Client: The target is a winged helix DNA-binding domain-containing protein from Bacteroidota: MGLIDNINKLFDHRIRLGIMSILMVNEEVDFNRLKELLNVTDGNLASHTKTLEKAEYIKIEKSFIGKKPNTRYAATPLGKLSFKKHIEALENIIKNQN

The starting binder is an antibody Fv: VH: QVQLQESGPGLVKPSETLSLTCTVSGFSISKGQWHWVRQAPGKGLEWLGVIGRDGLTAYNTPFTSRLTISVDTSKNQFSLKLSSVTAADTAVYYCARMRGLPLDHWGQGTLVTVSS VL: EIVLTQSPDFQSVTPKEKVTITCRASQSIGTWLHWYQQKPDQSPKLLIKHASTLQSGIPSRFSGSGSGTDFTLTINSLEAEDAATYYCQQYKDLPLTFGQGTKLEIK

Predicted starting complex, target first:
């Protein structure tokens, strides 16, 4: 087994890593909050959240507050478990450098 | 055009291992999340577990010590093994695909009877 | 574990009438609630996803509503072919759970 074989490629991008990190500690986050925390463009955020949604790691809920769109994000059960496994893989790489 | 088909023995003796395979056609198994659900005769649906992308599994609490779900990407199949079965494990067993969070495609189901 | 409780367990209904089935979650699940139809001797079929979104190919007489803990499946003009057992399902948290089912029969 190679040193990085347990690294999840879908989390191997700084923005998607950031999205999952935020959703691990926040039950639900809206678009504007997520964009602010990550300091990214609308299109860049939409693209990365869609990638995570297709993998079933997050759920995207679209609604309206009045006439304004409101998009909210939450990690799915397997998204949380997969991200925890990813973090554990990084820890194992570090530990095995002794 | 996605199709799921369960296969395996319909009769299993008590204390032995129940083993089923789900064959997937029309979709790459490496791209989905795959569930097993069962239904005892005259009863409701009971979720058993899931295997996700990278082989990550999660099992329903009563089955954590007896259930193994695995995938064979070369055959486009995933499987279930349930050890130490009793009459309470008699049920129709379904495999199902998860896409967009609901279970959108189901196999036809296979009855497994646990009896001496 | 999130328990889903459906009501009623059983309902005998007349064709062309409006039918309402409810599902209550033991804790808030947002809109993470899905509905399935299971006809006798058949596998379940997805009807409604995410509380209110109709699955492709499902007749428009089916609709879903609700959020949080209280959800409703509605059949606006019942047809004979709708005689089946209906299940709600959540996947907000593990384990994935189903309601106990609601059986509809034709009078």
């Amino acid at each position: 087994m190679g040193l990085i074989d347990n690294i999840n490629k879908l989390f191997d991008h700084r923005i998607r890593l950031g999205i999952m990190s935020i959703l691990m500690v926040n039950e639900e986050v809206d678009f504007n909050r997520l964009k602010e925390l990550l300091n990214v463009t609308d299109g860049n955020l939409a693209s990365h959240t869609k990638t995570l949604e297709k993998a079933e790691y997050i759920k995207i809920e679209k609604s309206f507050i009045g006439k304004k769109p409101n998009t909210r994000y939450a990690a799915t059960p397997l998204g949380k478990l997969s991200f925890k496994k990813h973090i554990e893989a990084l820890e194992n790489i570090i530990k095995n450098q002794n | 055009q996605v199709q799921l088909q369960e296969s395996g023995p319909g009769l299993v003796k008590p204390s032995e291992t129940l083993s089923l395979t789900c064959t997937v056609s029309g979709f790459s198994i490496s791209k989905g999340q795959w569930h097993w659900v069962r239904q005892a005769p005259g009863k409701g649906l009971e979720w058993l577990g899931v295997i996700g992308r990278d082989g990550l599994t999660a099992y329903n609490t009563p089955f954590t010590s007896r259930l193994t779900i695995s995938v064979d990407t070369s055959k486009n199949q995933f499987s279930l093994k349930l050890s130490s079965v009793t009459a309470a494990d008699t049920a129709v067993y379904y495999c199902a695909r998860m896409r967009g969070l609901p279970l959108d495609h189901w196999g036809q189901g296979t009855l497994v009877t646990v009896s001496s | 574990e999130i328990v889903l409780t459906q009501s009623p367990d059983f309902q005998s209904v007349t064709p062309k009438e409006k039918v309402t089935i409810t599902c209550r979650a033991s804790q808030s699940i947002g809109t993470w609630l899905h509905w399935y139809q299971q006809k006798p001797d058949q596998s379940p079929k997805l009807l409604i996803k995410h509380a209110s979104t109709l699955q492709s190919g499902i007749p428009s007489r089916f609709s879903g509503s609700g959020s949080g803990t209280d959800f409703t499946l509605t059949i606006n003009s019942l047809e004979a072919e709708d005689a089946a057992t209906y299940y709600c399902q959540q996947y907000k948290d593990l384990p994935l759970t189903f309601g106990q089912g609601t059986k509809l029969e034709i009078k």

How does it sit?

Consultant: The structures and outcomes here are all computed; nothing is measured. Numbering is sequential along each chain, and binder residues are marked heavy or light. Heavy Gln33, Val50 and Leu56 gather around target Leu78, on a helix, while the backbone of heavy Gly100 hydrogen-bonds to target Glu56, in a loop. Light Tyr91 and Leu94 rest on target Pro77. Light Trp32, light His50 and heavy Leu101 meet target Lys59, on a strand, and light Lys92 forms a salt bridge with target Glu27.

Client: Does the heavy R53L mutant bind more tightly or more loosely?

Consultant: Neither; it is predicted to bind about as well. Arginine and leucine at this CDR-H2 position both lie against target Ala55, which suggests the contact needs no positive charge. The starting design remains the incumbent, the best so far.

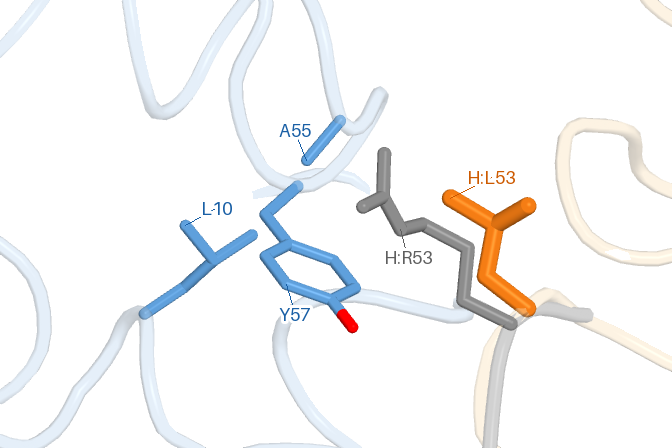
Heavy R53L, with the old side chain gray, the new one orange, and target Leu10, Ala55 and Tyr57 blue. Dashes in these pictures mark polar contacts in a single prediction; some don't hold up in repeat predictions, and the text doesn't count them.

Client: Characterise the effect of heavy M98Q.

Consultant: Favourable: predicted binding improves. In CDR-H3, methionine only grazes target Glu56, whereas glutamine hydrogen-bonds to it. An amide donor probably suits that carboxylate better than a nonpolar chain does. Elsewhere, heavy Asp54 gains a hydrogen bond to target Ser82 as heavy Leu56 leaves that residue, and light Leu94 reaches target Leu81. This mutant becomes the incumbent.

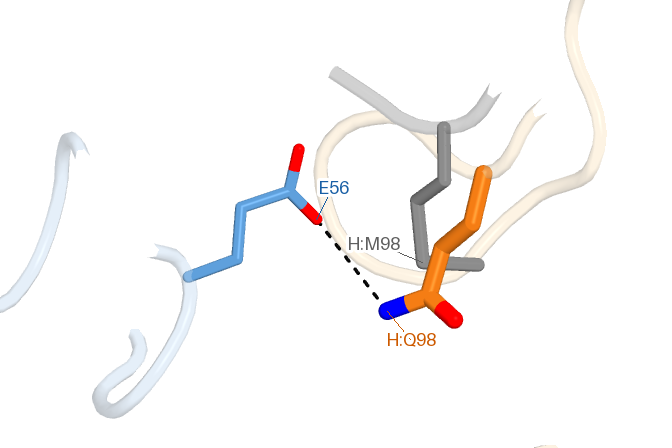
Heavy M98Q beside target Glu56.

Client: Is light L94Y worth pursuing?

Consultant: Not for binding, which is essentially unchanged in the model. The larger CDR-L3 side chain keeps target Pro77 and Leu81 and adds Leu78. Heavy-chain contacts reshuffle: among other shifts, heavy Gln33 gains a hydrogen bond to target Glu56 while heavy Gln98 loses its own. Gains and losses may cancel, and the incumbent stays.

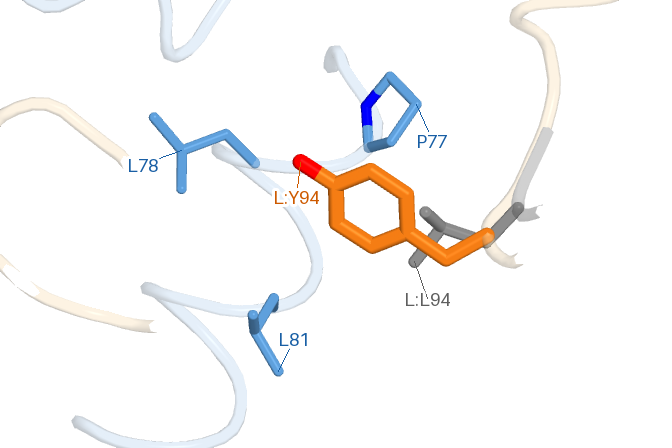
Light L94Y with target Pro77, Leu78 and Leu81.

Client: How does heavy D54G look?

Consultant: Unremarkable, with predicted binding about the same. The CDR-H2 aspartate hydrogen-bonds to target Ser82 and, through backbone, to Lys85; glycine makes no lasting contact. A new salt bridge from light Asp93 to target Lys80 may help compensate. The replacement is not kept.

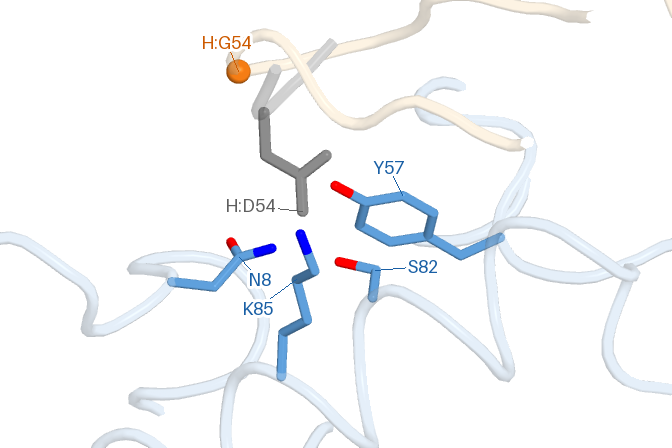
Heavy D54G near target Ser82 and Lys85.

Client: Verdict on heavy R99G with light D93M?

Consultant: Beneficial, by prediction, and both join the incumbent. Heavy Arg99 gives up a salt bridge to target Glu56, which glycine hardly reaches. Light Asp93 only brushes target Pro77 and Lys80, and methionine only Pro77. These contacts do not explain the gain, and neither replacement can be credited alone.

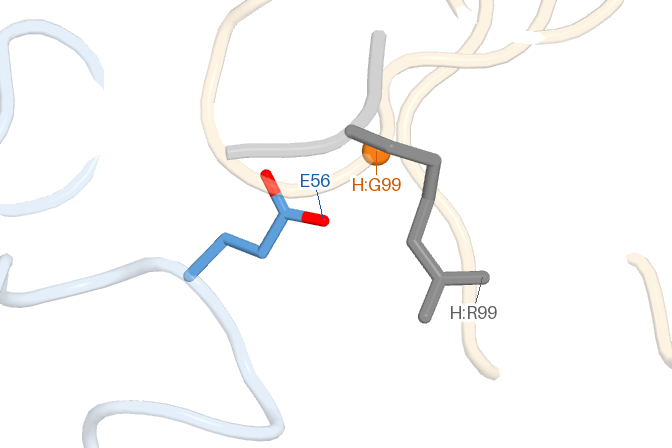
Heavy R99G beside target Glu56.

Client: Is heavy D54G with heavy L101I harmful or helpful to the complex?

Consultant: Harmful in the model, so the incumbent stands. Glycine again drops the bonds to target Ser82 and Lys85. In CDR-H3, isoleucine keeps leucine's backbone bond to target Glu56 and its contact with Thr76, but loses Lys59. Since heavy D54G alone is neutral in an earlier background, suspicion falls on isoleucine, whose branch nearer the backbone may fit less well.

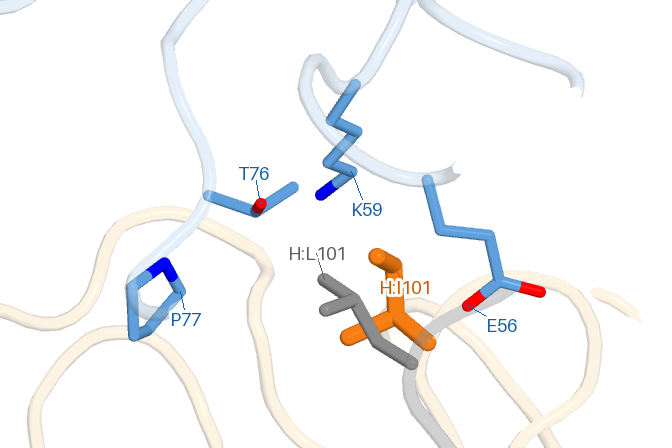
Heavy L101I with target Glu56, Lys59 and Thr76.

Client: Does heavy Q98R with light Y91M bind more tightly or more loosely than the incumbent?

Consultant: Far more loosely, by prediction, and neither is kept. In the incumbent, heavy Gln98 hydrogen-bonds to target Glu56 and light Tyr91 lies on target Pro77. The mutant cannot be placed reliably on the target, so there are no new contacts to interpret, and we cannot assume that arginine pairs with the glutamate.

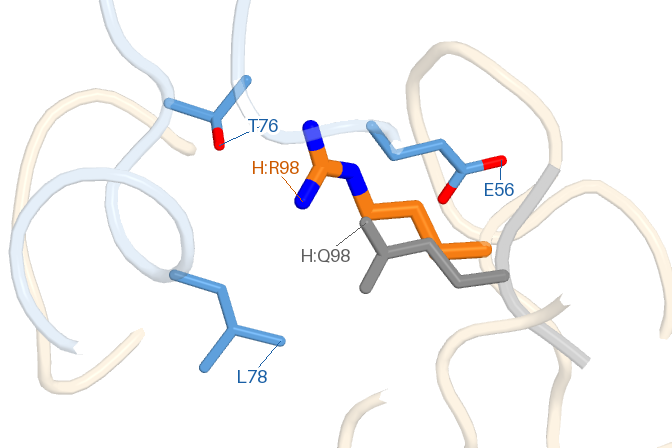
Heavy Q98R with target Glu56, Thr76 and Leu78.

Client: Characterise the effect of heavy Q33H with heavy L56V.

Consultant: Favourable: computed binding improves, making this the incumbent. In CDR-H1, histidine retains glutamine's hydrogen bond to the backbone of target Ala55 and its contact with Leu78, and also settles against Glu56. A flat, polar ring can bond and pack at once, which may help. In CDR-H2, valine touches target Leu81 and Lys85 just as leucine does. This pair alone cannot apportion the credit.

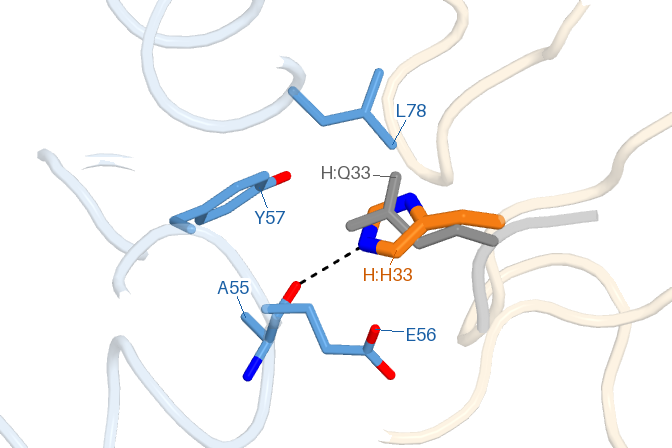
Heavy Q33H among target Ala55, Glu56 and Leu78.

Client: Is heavy H33L with light T31Q worth pursuing?

Consultant: No, it is expected to bind worse. Heavy Leu33 still meets target Glu56 and Leu78, but its side chain cannot hydrogen-bond to the Ala55 backbone. In CDR-L1, light Thr31 bonds to target Lys59 and Glu61, whereas the longer glutamine merely skims Glu61. Either polar loss could matter, and the incumbent stays.

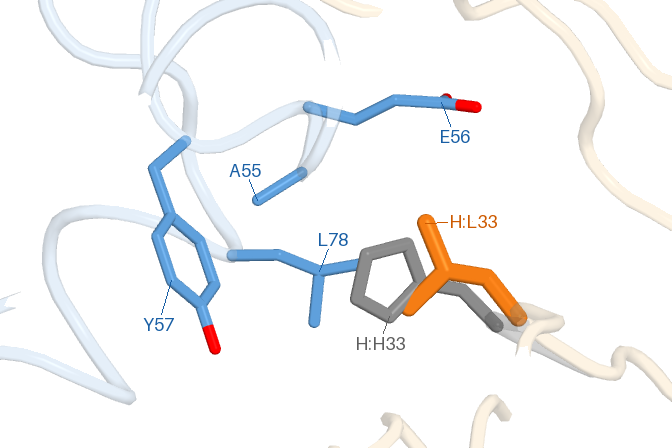
Heavy H33L among target Ala55, Glu56 and Leu78.

Client: How does heavy Q98K with light K92R look?

Consultant: Poor; predicted binding deteriorates, so both are left out. Heavy Lys98 lies against target Glu56 without glutamine's hydrogen bond, and heavy Leu101 loses its backbone bond to the same residue. Light Arg92 makes only glancing contacts, without lysine's salt bridge to target Glu27. Complementary charge seems insufficient without suitable geometry.

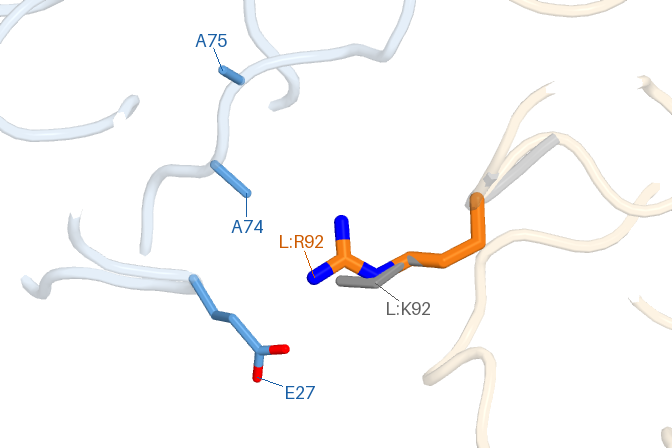
Light K92R with target Glu27, Ala74 and Ala75.

Client: Verdict on heavy V56L?

Consultant: Neutral in the model, so valine stays. Both aliphatic side chains cover target Leu81 and Lys85. Because restoring leucine costs nothing evident, the earlier paired gain probably comes from heavy Q33H.

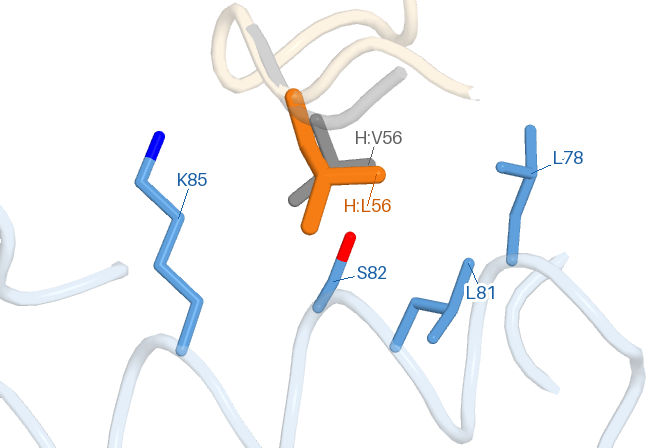
Heavy V56L against target Leu81 and Lys85.

Client: Is heavy V56Y with light Y91R harmful or helpful?

Consultant: Very harmful, by prediction, and the incumbent holds. The bulky heavy Tyr56 keeps target Lys85 but loses Leu81, while light Arg91 scarcely reaches target Pro77. Heavy Asp54 also loses its backbone bond to target Lys85. Aromatic rings sit well on proline, and both mutants lacking light Tyr91 fare far worse. That suggests the ring matters, though each carries another replacement.

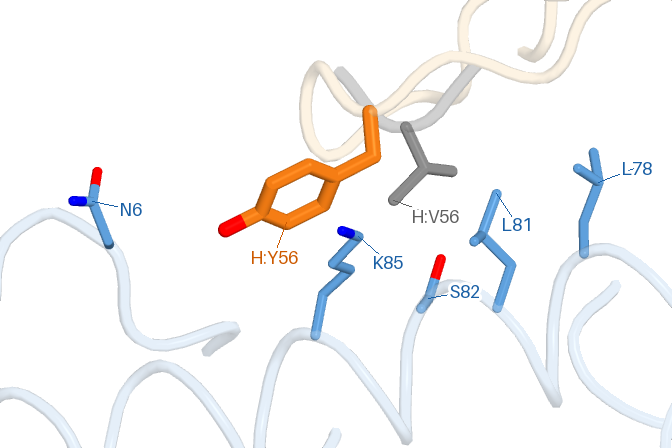
Heavy V56Y with target Leu78, Leu81 and Lys85.

Client: Does heavy R53Y with light W32E bind more tightly or more loosely?

Consultant: More loosely in the prediction, so neither is adopted. Heavy Tyr53 keeps arginine's contact with target Tyr57 and adds Leu10 and Ala55. Light Glu32 gains a salt bridge to target Lys59 but gives up tryptophan's cover of Ala74 and Thr76. Heavy Leu101 and light His50 also come away from that lysine. A charge pair may be poor compensation for a broad aromatic surface.

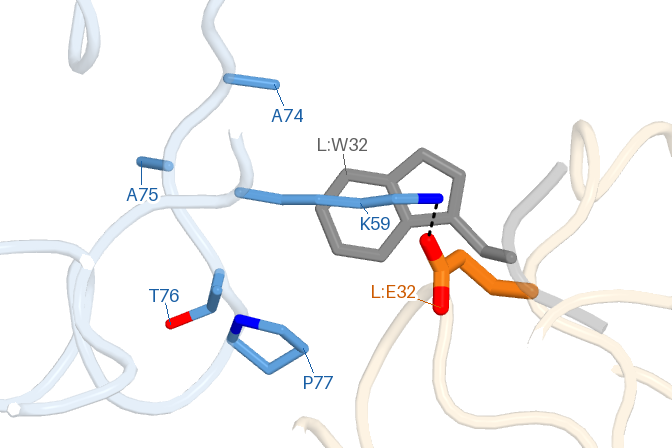
Light W32E with target Lys59, Ala74 and Thr76.

Client: Characterise the effect of heavy D54F with light L94R.

Consultant: Strongly unfavourable: modelled binding suffers greatly, and the incumbent remains. Heavy Phe54 keeps the backbone bond to target Lys85 and reaches Asn8, but loses the bond to Ser82. Light Arg94 meets target Leu81 in place of leucine's contact with Pro77. As heavy Asp54 is dispensable in an earlier mutant, the likelier causes are phenylalanine's bulk or arginine's charge on a nonpolar patch.

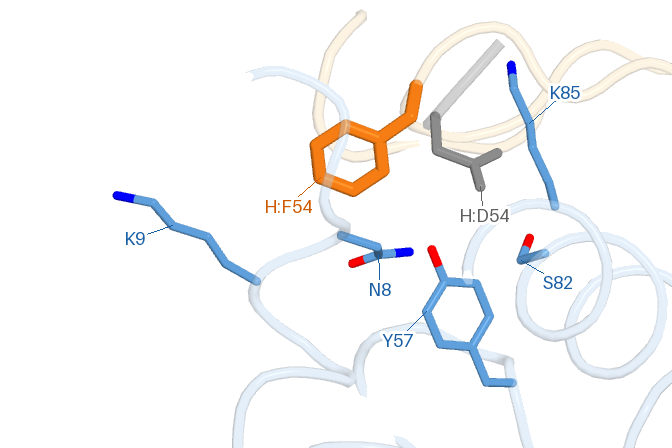
Heavy D54F near target Asn8, Ser82 and Lys85.

Client: Is light K92R alone worth pursuing?

Consultant: Not for binding; the prediction is about the same, so lysine stays. Here arginine preserves the salt bridge to target Glu27, although it approaches the like charge of target Lys80. This points to heavy Q98K, alone or through the combination, as the liability in the earlier pair.

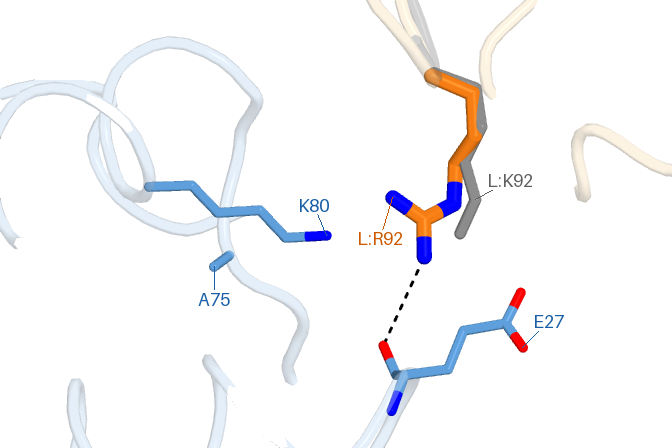
Light K92R with target Glu27, Ala75 and Lys80.

Client: Which design is best overall?

Consultant: The incumbent carrying heavy Q33H, L56V, M98Q and R99G with light D93M. It is predicted to bind far better than the start, with a confidently modelled interface. Its sequence is: VH: QVQLQESGPGLVKPSETLSLTCTVSGFSISKGHWHWVRQAPGKGLEWLGVIGRDGVTAYNTPFTSRLTISVDTSKNQFSLKLSSVTAADTAVYYCARQGGLPLDHWGQGTLVTVSS VL: EIVLTQSPDFQSVTPKEKVTITCRASQSIGTWLHWYQQKPDQSPKLLIKHASTLQSGIPSRFSGSGSGTDFTLTINSLEAEDAATYYCQQYKMLPLTFGQGTKLEIK

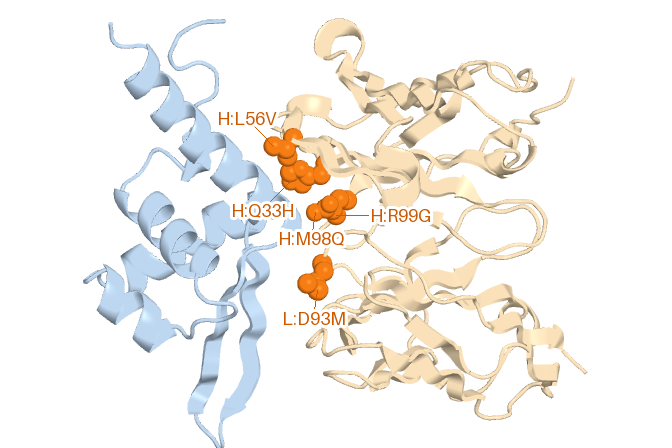
The final complex, with the target pale blue, the binder pale orange, and side chains that differ from the start as orange spheres.

Client: What does this target want from a binder?

Consultant: The predictions favour neutral hydrogen-bond donors around target Glu56: glutamine at heavy 98, supported by the backbone of heavy Gly100 and Leu101. Beside them they favour histidine at heavy 33, which packs while bonding to the backbone of target Ala55. Heavy Gly99 and light Met93 are favoured as a pair, for unclear reasons.

The nonpolar patch of target Pro77, Leu78 and Leu81 appears to suit an aromatic ring at light 91, leucine or tyrosine at light 94, and valine or leucine at heavy 56. Around target Lys59, the best model keeps light Thr31, light Trp32 and heavy Leu101. Lysine or arginine at light 92 serves target Glu27.

The predictions lean against positive side chains at heavy 98, charges at light 32, 91 or 94, and bulky rings at heavy 54 or 56. Those cautions come from paired replacements, so each is an inference. Overall, the models favour well-placed hydrogen bonds and intact packing over added charge.